A proline juts from a helix of the target, an EthD domain-containing protein from Pseudonocardiaceae, offering a small nonpolar ring among polar and charged neighbors. An 82-residue helical minibinder is modelled against this surface. All structures and effects on binding here come from computation, not from measurement.

Target sequence: MYKWNEFLTRRADFTPEQFSEYWTNVHAPLVMSVPGVRKHAIRYVQQHNTGLVPEGVPAAPYDGVVEVWFESMETFQAIADSENWDAALKDVDNFADTSKTVVLITTEEVVYEQ

Starting binder: QSELEKEFKKLLREFRDLVFELEEEDEENGGGGEEIKEILEFVKEVVKEYNELKATKSSIKSFKEILAKMRAKLAEARAAAQ

The predicted pose of the binder on its target:
Amino acid sequence: MYKWNEFLTRRADFTPEQFSEYWTNVHAPLVMSVPGVRKHAIRYVQQHNTGLVPEGVPAAPYDGVVEVWFESMETFQAIADSENWDAALKDVDNFADTSKTVVLITTEEVVYEQ
Amino acid sequence: QSELEKEFKKLLREFRDLVFELEEEDEENGGGGEEIKEILEFVKEVVKEYNELKATKSSIKSFKEILAKMRAKLAEARAAAQ
């Protein structure tokens, strides 16, 4: 199982609130219109930057993190091959500065669970 | 203005929830994609219009007109989903 971690920076003309509202209420339903996403995404989470940072800790230069769990790189390719994927990808430019977007694909090891 | 923004956010969430319902039904039954696309294009347009009105310090009347358009579209879309 893999996790897609995509780090987003808001458009220069957006406030953090405008970024979060568009992302959740406009972009998310467009992403969910991609058949491969509904079929293969195990979990889809939007992490919204709160702006809360401990004293002396540098703030991350991102407004949000896309988190998507999927089974394999083959299932990711099936998502990317789906109808509406290109429209969903293009829509990111409407709320984020895509020149600053970076991606980290991870596997996870559960070290502790309450 | 605060009340207008609160209603705008509420309406956006209602559109989102409706689209999620339609997407779930469409996946099972197929054939609903054009209605979903129409709603999403409408939502994109009203968000752009709303943000432009905020940026230009537009009148309360202009904001109310967008909200009325959103309420009307939502009612229409809910009726079609019956």

Substitutions are always in the binder. Each trial is compared with the baseline, the best design so far.

Problem. What follows from changing R to Q at position 16, in the binder's first helix?

Solution. Predicted binding is sharply reduced. The arginine lies against target T24, N25 and P29, and with glutamine no reliable pose emerges. The shorter, uncharged side chain probably cannot cover the same stretch. The baseline stands.

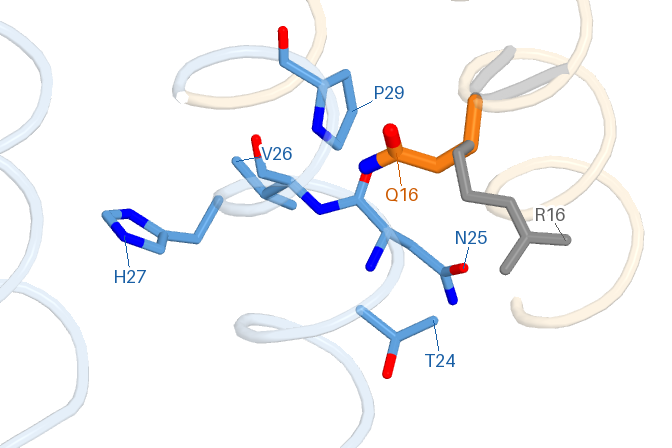
R to Q at position 16, overlaid on the earlier pose near target T24, N25 and P29, with the old side chain gray, the new one orange and target residues blue. Only one of the repeated predictions is pictured each time, with dashes for its possible hydrogen bonds; only those that persist from model to model count as bonds in the text.

Problem. How does the binder fare with R to Q at position 13, R to P at 16, F to V at 20 and K to N at 37?

Solution. Predicted binding falls steeply, and the binder cannot be placed with confidence. Binder R13 and K37 offer little contact, but R16 and F20 both rest on target P29. Proline also disrupts helices, though no single substitution can be blamed. All four are dropped.

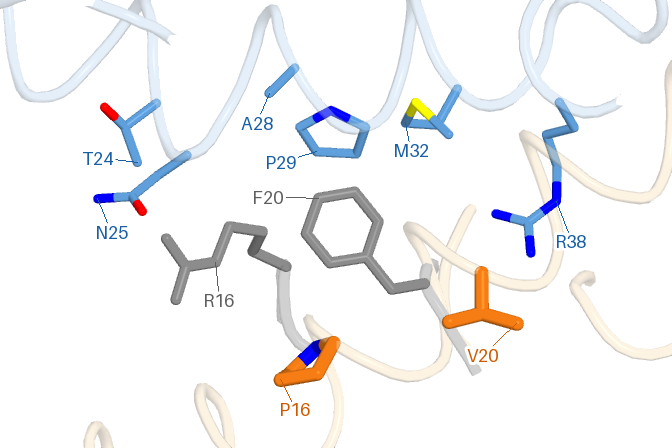
R to P at position 16 and F to V at 20, overlaid on the earlier pose near target N25, P29 and M32.

Problem. What comes of K to R at position 9, G to S at 32, K to A at 44 and A to L at 77?

Solution. Predicted binding is reduced, so the baseline stays. Position 9 moves its salt bridge from target E17 to E21. Alanine at 44 gives up a bridge to target D91 and only grazes Y22 and V26. Positions 32 and 77 stay off the interface. Which change costs most is unresolved.

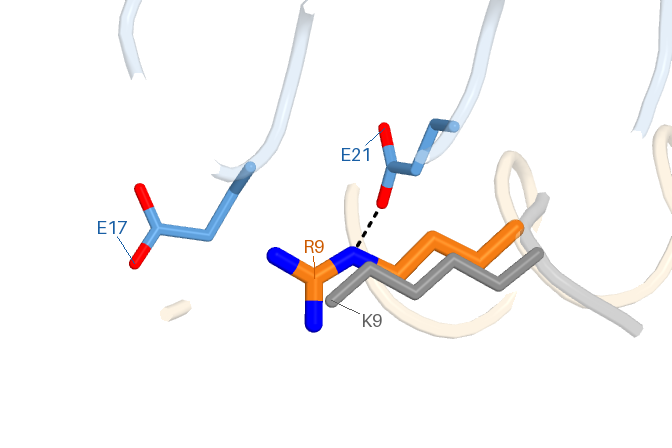
K to R at position 9, beside target E17 and E21.

Problem. What is the effect of E to D at position 5, R to L at 13, F to M at 20 and E to W at 27?

Solution. Predicted binding is about the same. Position 5 no longer crowds the like charge of target E17, and 13 still brushes N25. Methionine keeps target P29 and M32 but loses A28. Tryptophan lies against target P35, R38 and K39, while binder E24 takes over the bridge to R38. Gains and losses may cancel, and none is kept.

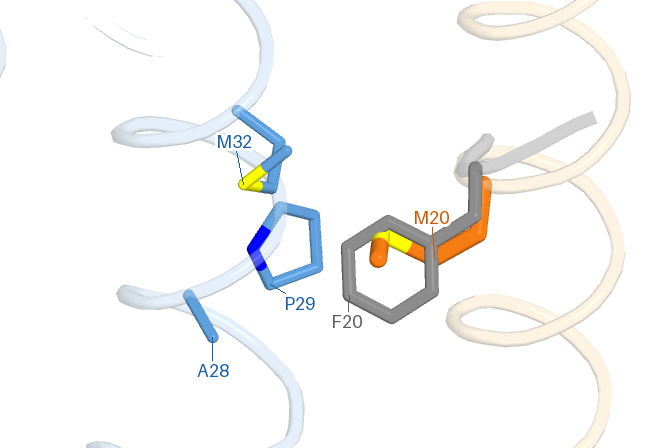
F to M at position 20, with target A28, P29 and M32.

Problem. What happens with K to R at position 9, R to I at 16, V to G at 19 and E to K at 23?

Solution. The set greatly reduces predicted binding and is discarded. No dependable pose remains. Binder R16 and V19 both cover target P29, and E23 meets M32 and S33, so much of the first helix's contact face changes at once. The causes cannot be separated.

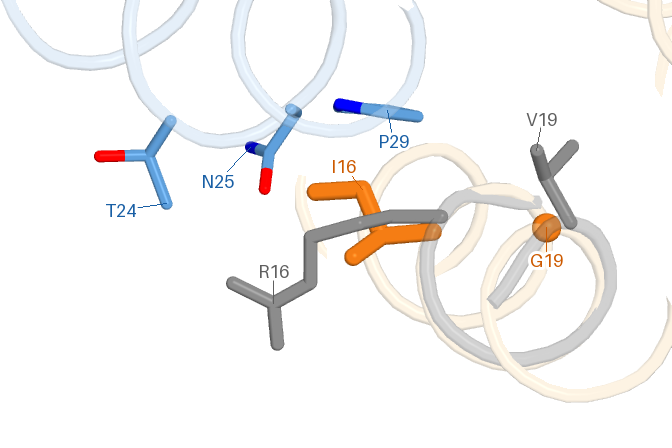
R to I at position 16 and V to G at 19, overlaid on the earlier pose near target T24, N25 and P29.

Problem. Does E to I at position 23 alter the prediction?

Solution. Predicted binding is essentially unchanged. Isoleucine keeps contact with target M32 and S33 and reaches R38, but cannot make glutamate's hydrogen bond to the S33 backbone. Binder F20 also loses target A28. The trade looks even, and the baseline stands.

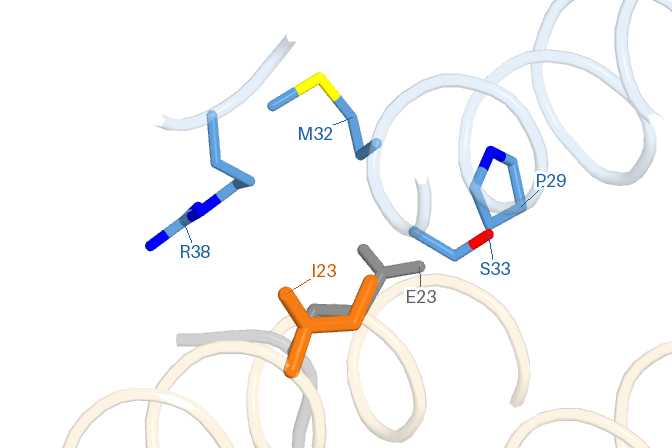
E to I at position 23, with target M32, S33 and R38.

Problem. What does K to I at position 44, in the second helix, do?

Solution. Predicted binding is improved, and I44 enters the baseline. Lysine's salt bridge to target D91 gives way to light contacts with Y22, V26, L30, D91 and N94. The first three form a largely nonpolar patch, which plausibly suits isoleucine better than a charge.

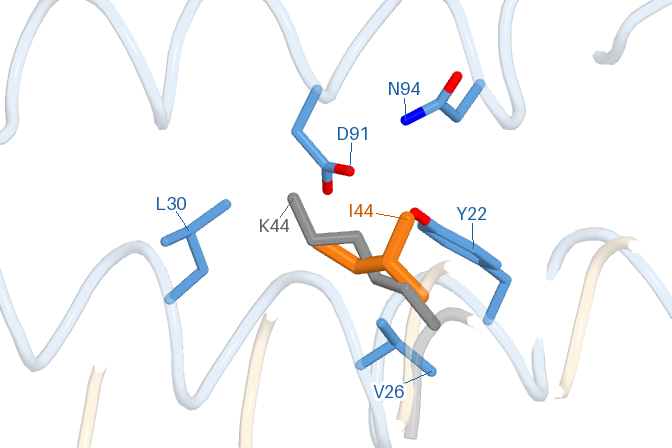
K to I at position 44, among target Y22, V26, L30, D91 and N94.

Problem. How does F to Y at position 20 compare?

Solution. Tyrosine improves predicted binding and is carried forward. The ring still covers target P29 and M32, though no longer A28. Binder E23 gains a salt bridge to target R38, while binder N51 loses its hydrogen bond to Q18. The added hydroxyl has no evident partner, so the contacts do not readily explain the gain.

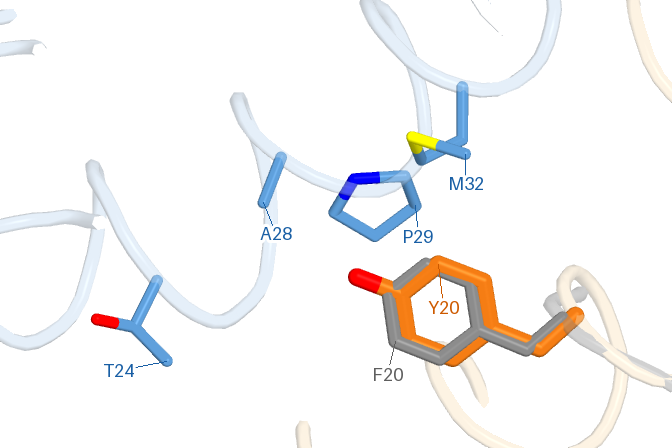
F to Y at position 20, with target A28, P29 and M32.

Problem. What results from K to M at position 9, V to R at 19, Y to H at 20 and E to K at 23?

Solution. Predicted binding drops heavily, and the set is rejected. The binder adopts another pose, with its M9 against target E21 and V26 and positions 19, 20 and 23 disengaged. Together, the charged and polar newcomers seem ill suited to the nonpolar surface of target P29 and M32.

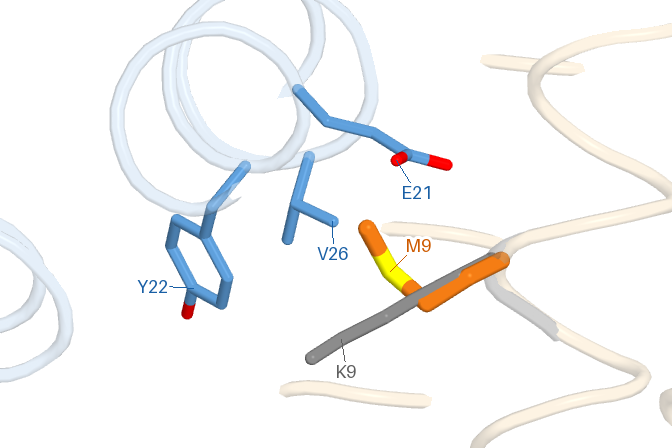
K to M at position 9, with the old binder overlaid on the new pose near target E21, Y22 and V26.

Problem. What about E to I at position 27?

Solution. Predicted binding holds level, and the baseline is retained. Isoleucine leans on target R38 where glutamate forms a salt bridge. Binder E23 loses its bridge too, but binder D26 forms one, suggesting that neighboring acids can stand in for each other.

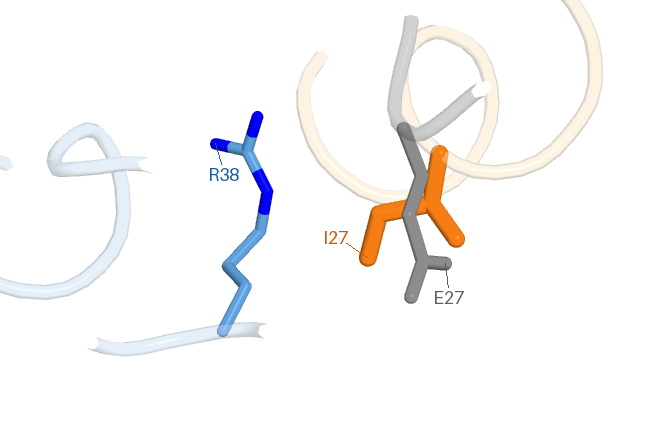
E to I at position 27, beside target R38.

Problem. How does the design respond to L to K at position 40?

Solution. Predicted binding is strongly reduced. Leucine sits on target P29 and L30, whereas lysine keeps only L30 and hydrogen-bonds to S33. Binder V19 also comes off P29, and binder E23 off M32. A charge here apparently unsettles the nonpolar center, so leucine stays.

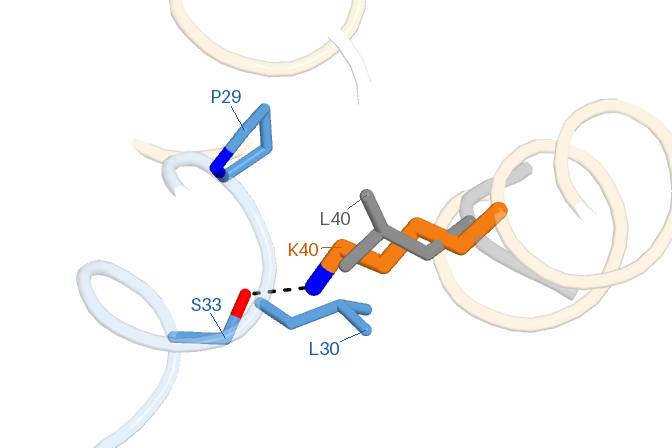
L to K at position 40, with target P29, L30 and S33.

Problem. Where does I to N at position 44 lead?

Solution. It leads to a large reduction in predicted binding. Isoleucine's light contacts give way to hydrogen bonds with target Y22 and D91. These probably fail to repay the cost of stripping water from an amide beside target V26 and L30. Isoleucine remains.

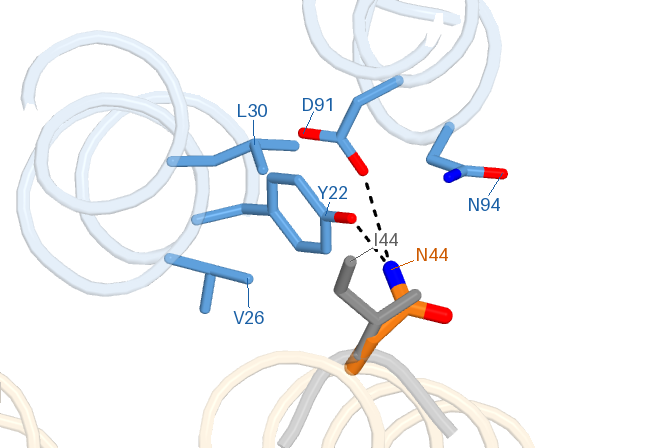
I to N at position 44, among target Y22, V26, L30 and D91.

Problem. What does E to K at position 23 do alone?

Solution. Predicted binding is reduced, and the substitution is dropped. Lysine loses target M32 and S33, including the backbone hydrogen bond. It touches only target R38, where a likely repulsion replaces the salt bridge.

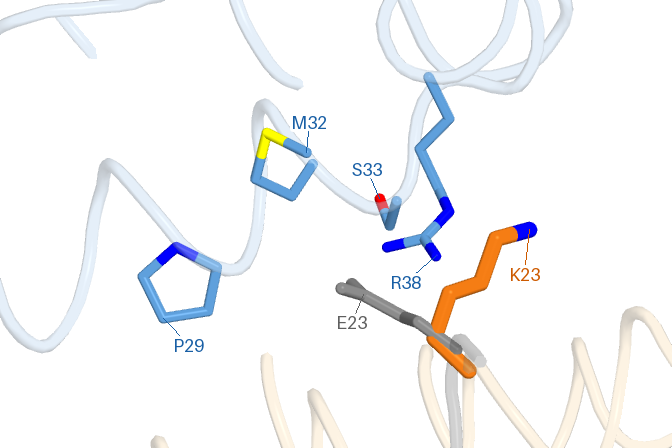
E to K at position 23, with target M32, S33 and R38.

Problem. And E to L at position 23?

Solution. Predicted binding improves, and L23 joins the baseline. Leucine forgoes the hydrogen bond and salt bridge but nestles against target M32, S33 and R38, while binder L12 gains target V26. Isoleucine reaches the same residues without benefit in an earlier baseline, so shape or background may matter, as may leucine's greater liking for helices.

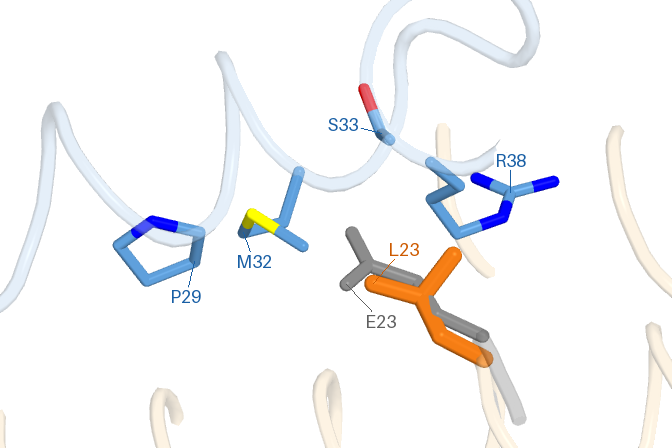
E to L at position 23, with target M32, S33 and R38.

Problem. What is the result of N to Y at position 51, in the second helix?

Solution. Predicted binding shows no real change. Asparagine merely skims target F14 and Q18, while tyrosine rests on both and hydrogen-bonds to E21. Why the added contact brings no gain is unclear. Asparagine is kept.

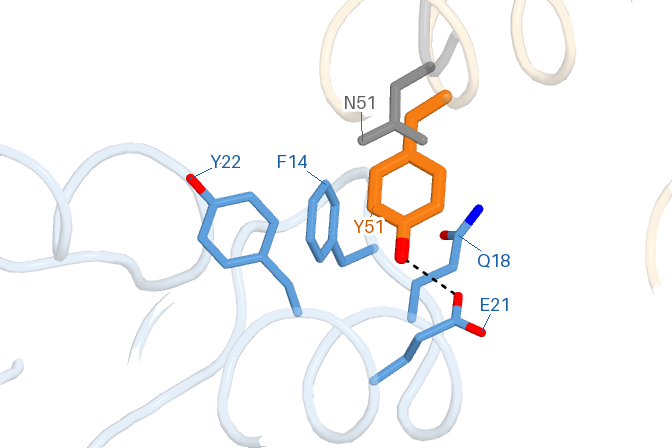
N to Y at position 51, with target F14, Q18 and E21.

Problem. How do D to E at position 26, E to D at 27, G to M at 32 and K to E at 61 act together?

Solution. Predicted binding is improved, and all four enter the baseline. The salt bridge to target R38 passes from position 26 to 27, previously out of steady contact, and the new aspartate also lies against that arginine. Positions 32 and 61 make no lasting contact but could affect the binder's fold or charge. The credit cannot be divided.

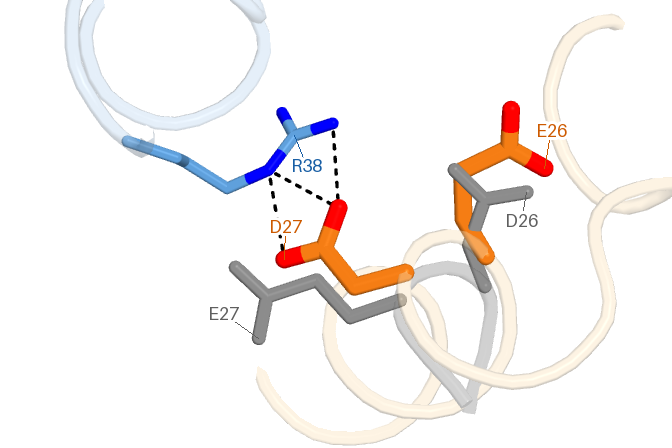
D to E at position 26 and E to D at 27, beside target R38.

Problem. What does N to Y at position 51 do in this baseline?

Solution. Here predicted binding is greatly reduced, and asparagine stays. Tyrosine again meets target F14, Q18 and E21, and adds Y22. However, binder L12 and V43 both lose target V26, and binder E34 nears the like charge of target E83. The ring may shift the binder unfavorably, so a substitution's effect can depend on its background.

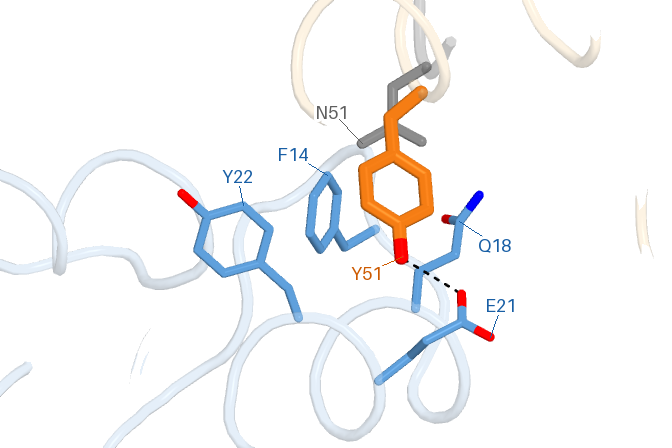
N to Y at position 51, with target F14, Q18, E21 and Y22.

Problem. What follows from Y to I at position 20, E to R at 26, D to E at 27 and I to K at 44?

Solution. Predicted binding is far weaker, and the baseline stands. Position 20 leaves target P29 and M32, position 26 leaves R38, and 27 loses its bridge to R38. Lysine at 44 regains target D91 but abandons the nonpolar patch. That reverses an earlier gain, though its share of this loss is unknown.

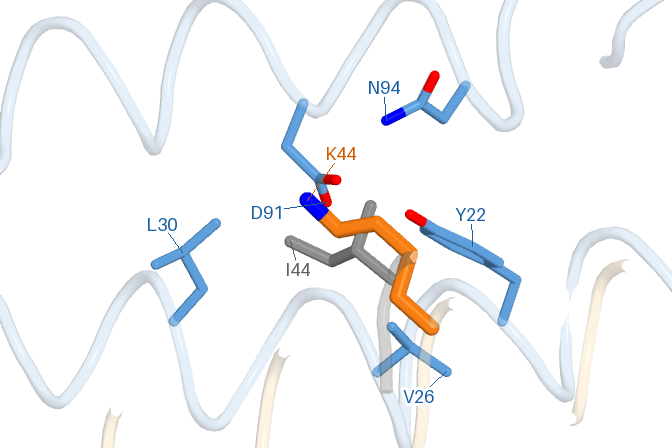
I to K at position 44, among target Y22, V26, L30 and D91.

The best design carries Y20, L23, E26, D27, M32, I44 and E61. Its predicted binding is much improved over the start, and its interface is modelled with confidence.

Final binder: QSELEKEFKKLLREFRDLVYELLEEEDENGGMGEEIKEILEFVIEVVKEYNELKATKSSIESFKEILAKMRAKLAEARAAAQ

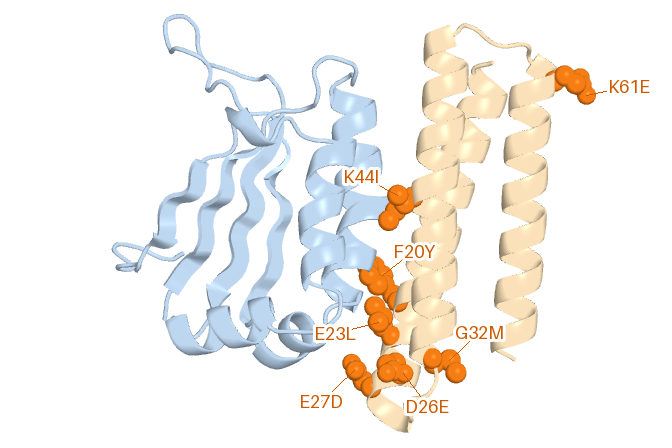
The final complex, with the target pale blue, the binder pale orange and side chains that differ from the start as orange spheres.

The predictions favor close cover of target P29 and its neighbors by binder R16, V19, Y20 and L40. Arginine at 16, which also hydrogen-bonds to target N25, and leucine at 40 appear especially important. They favor tyrosine at 20 and leucine at 23 against target M32, and isoleucine at 44 beside target Y22, V26 and L30. Binder L12, V43 and V47 supply further nonpolar contact with target V26 and Y22. At the rim, the favored design pairs an acid, binder D27, with target R38.

The predictions argue against glutamine at 16, lysine at 23 or 40, lysine or asparagine at 44, and tyrosine at 51. Around this target's nonpolar center, they generally favor a well-fitted hydrophobic side chain over an extra hydrogen bond or salt bridge.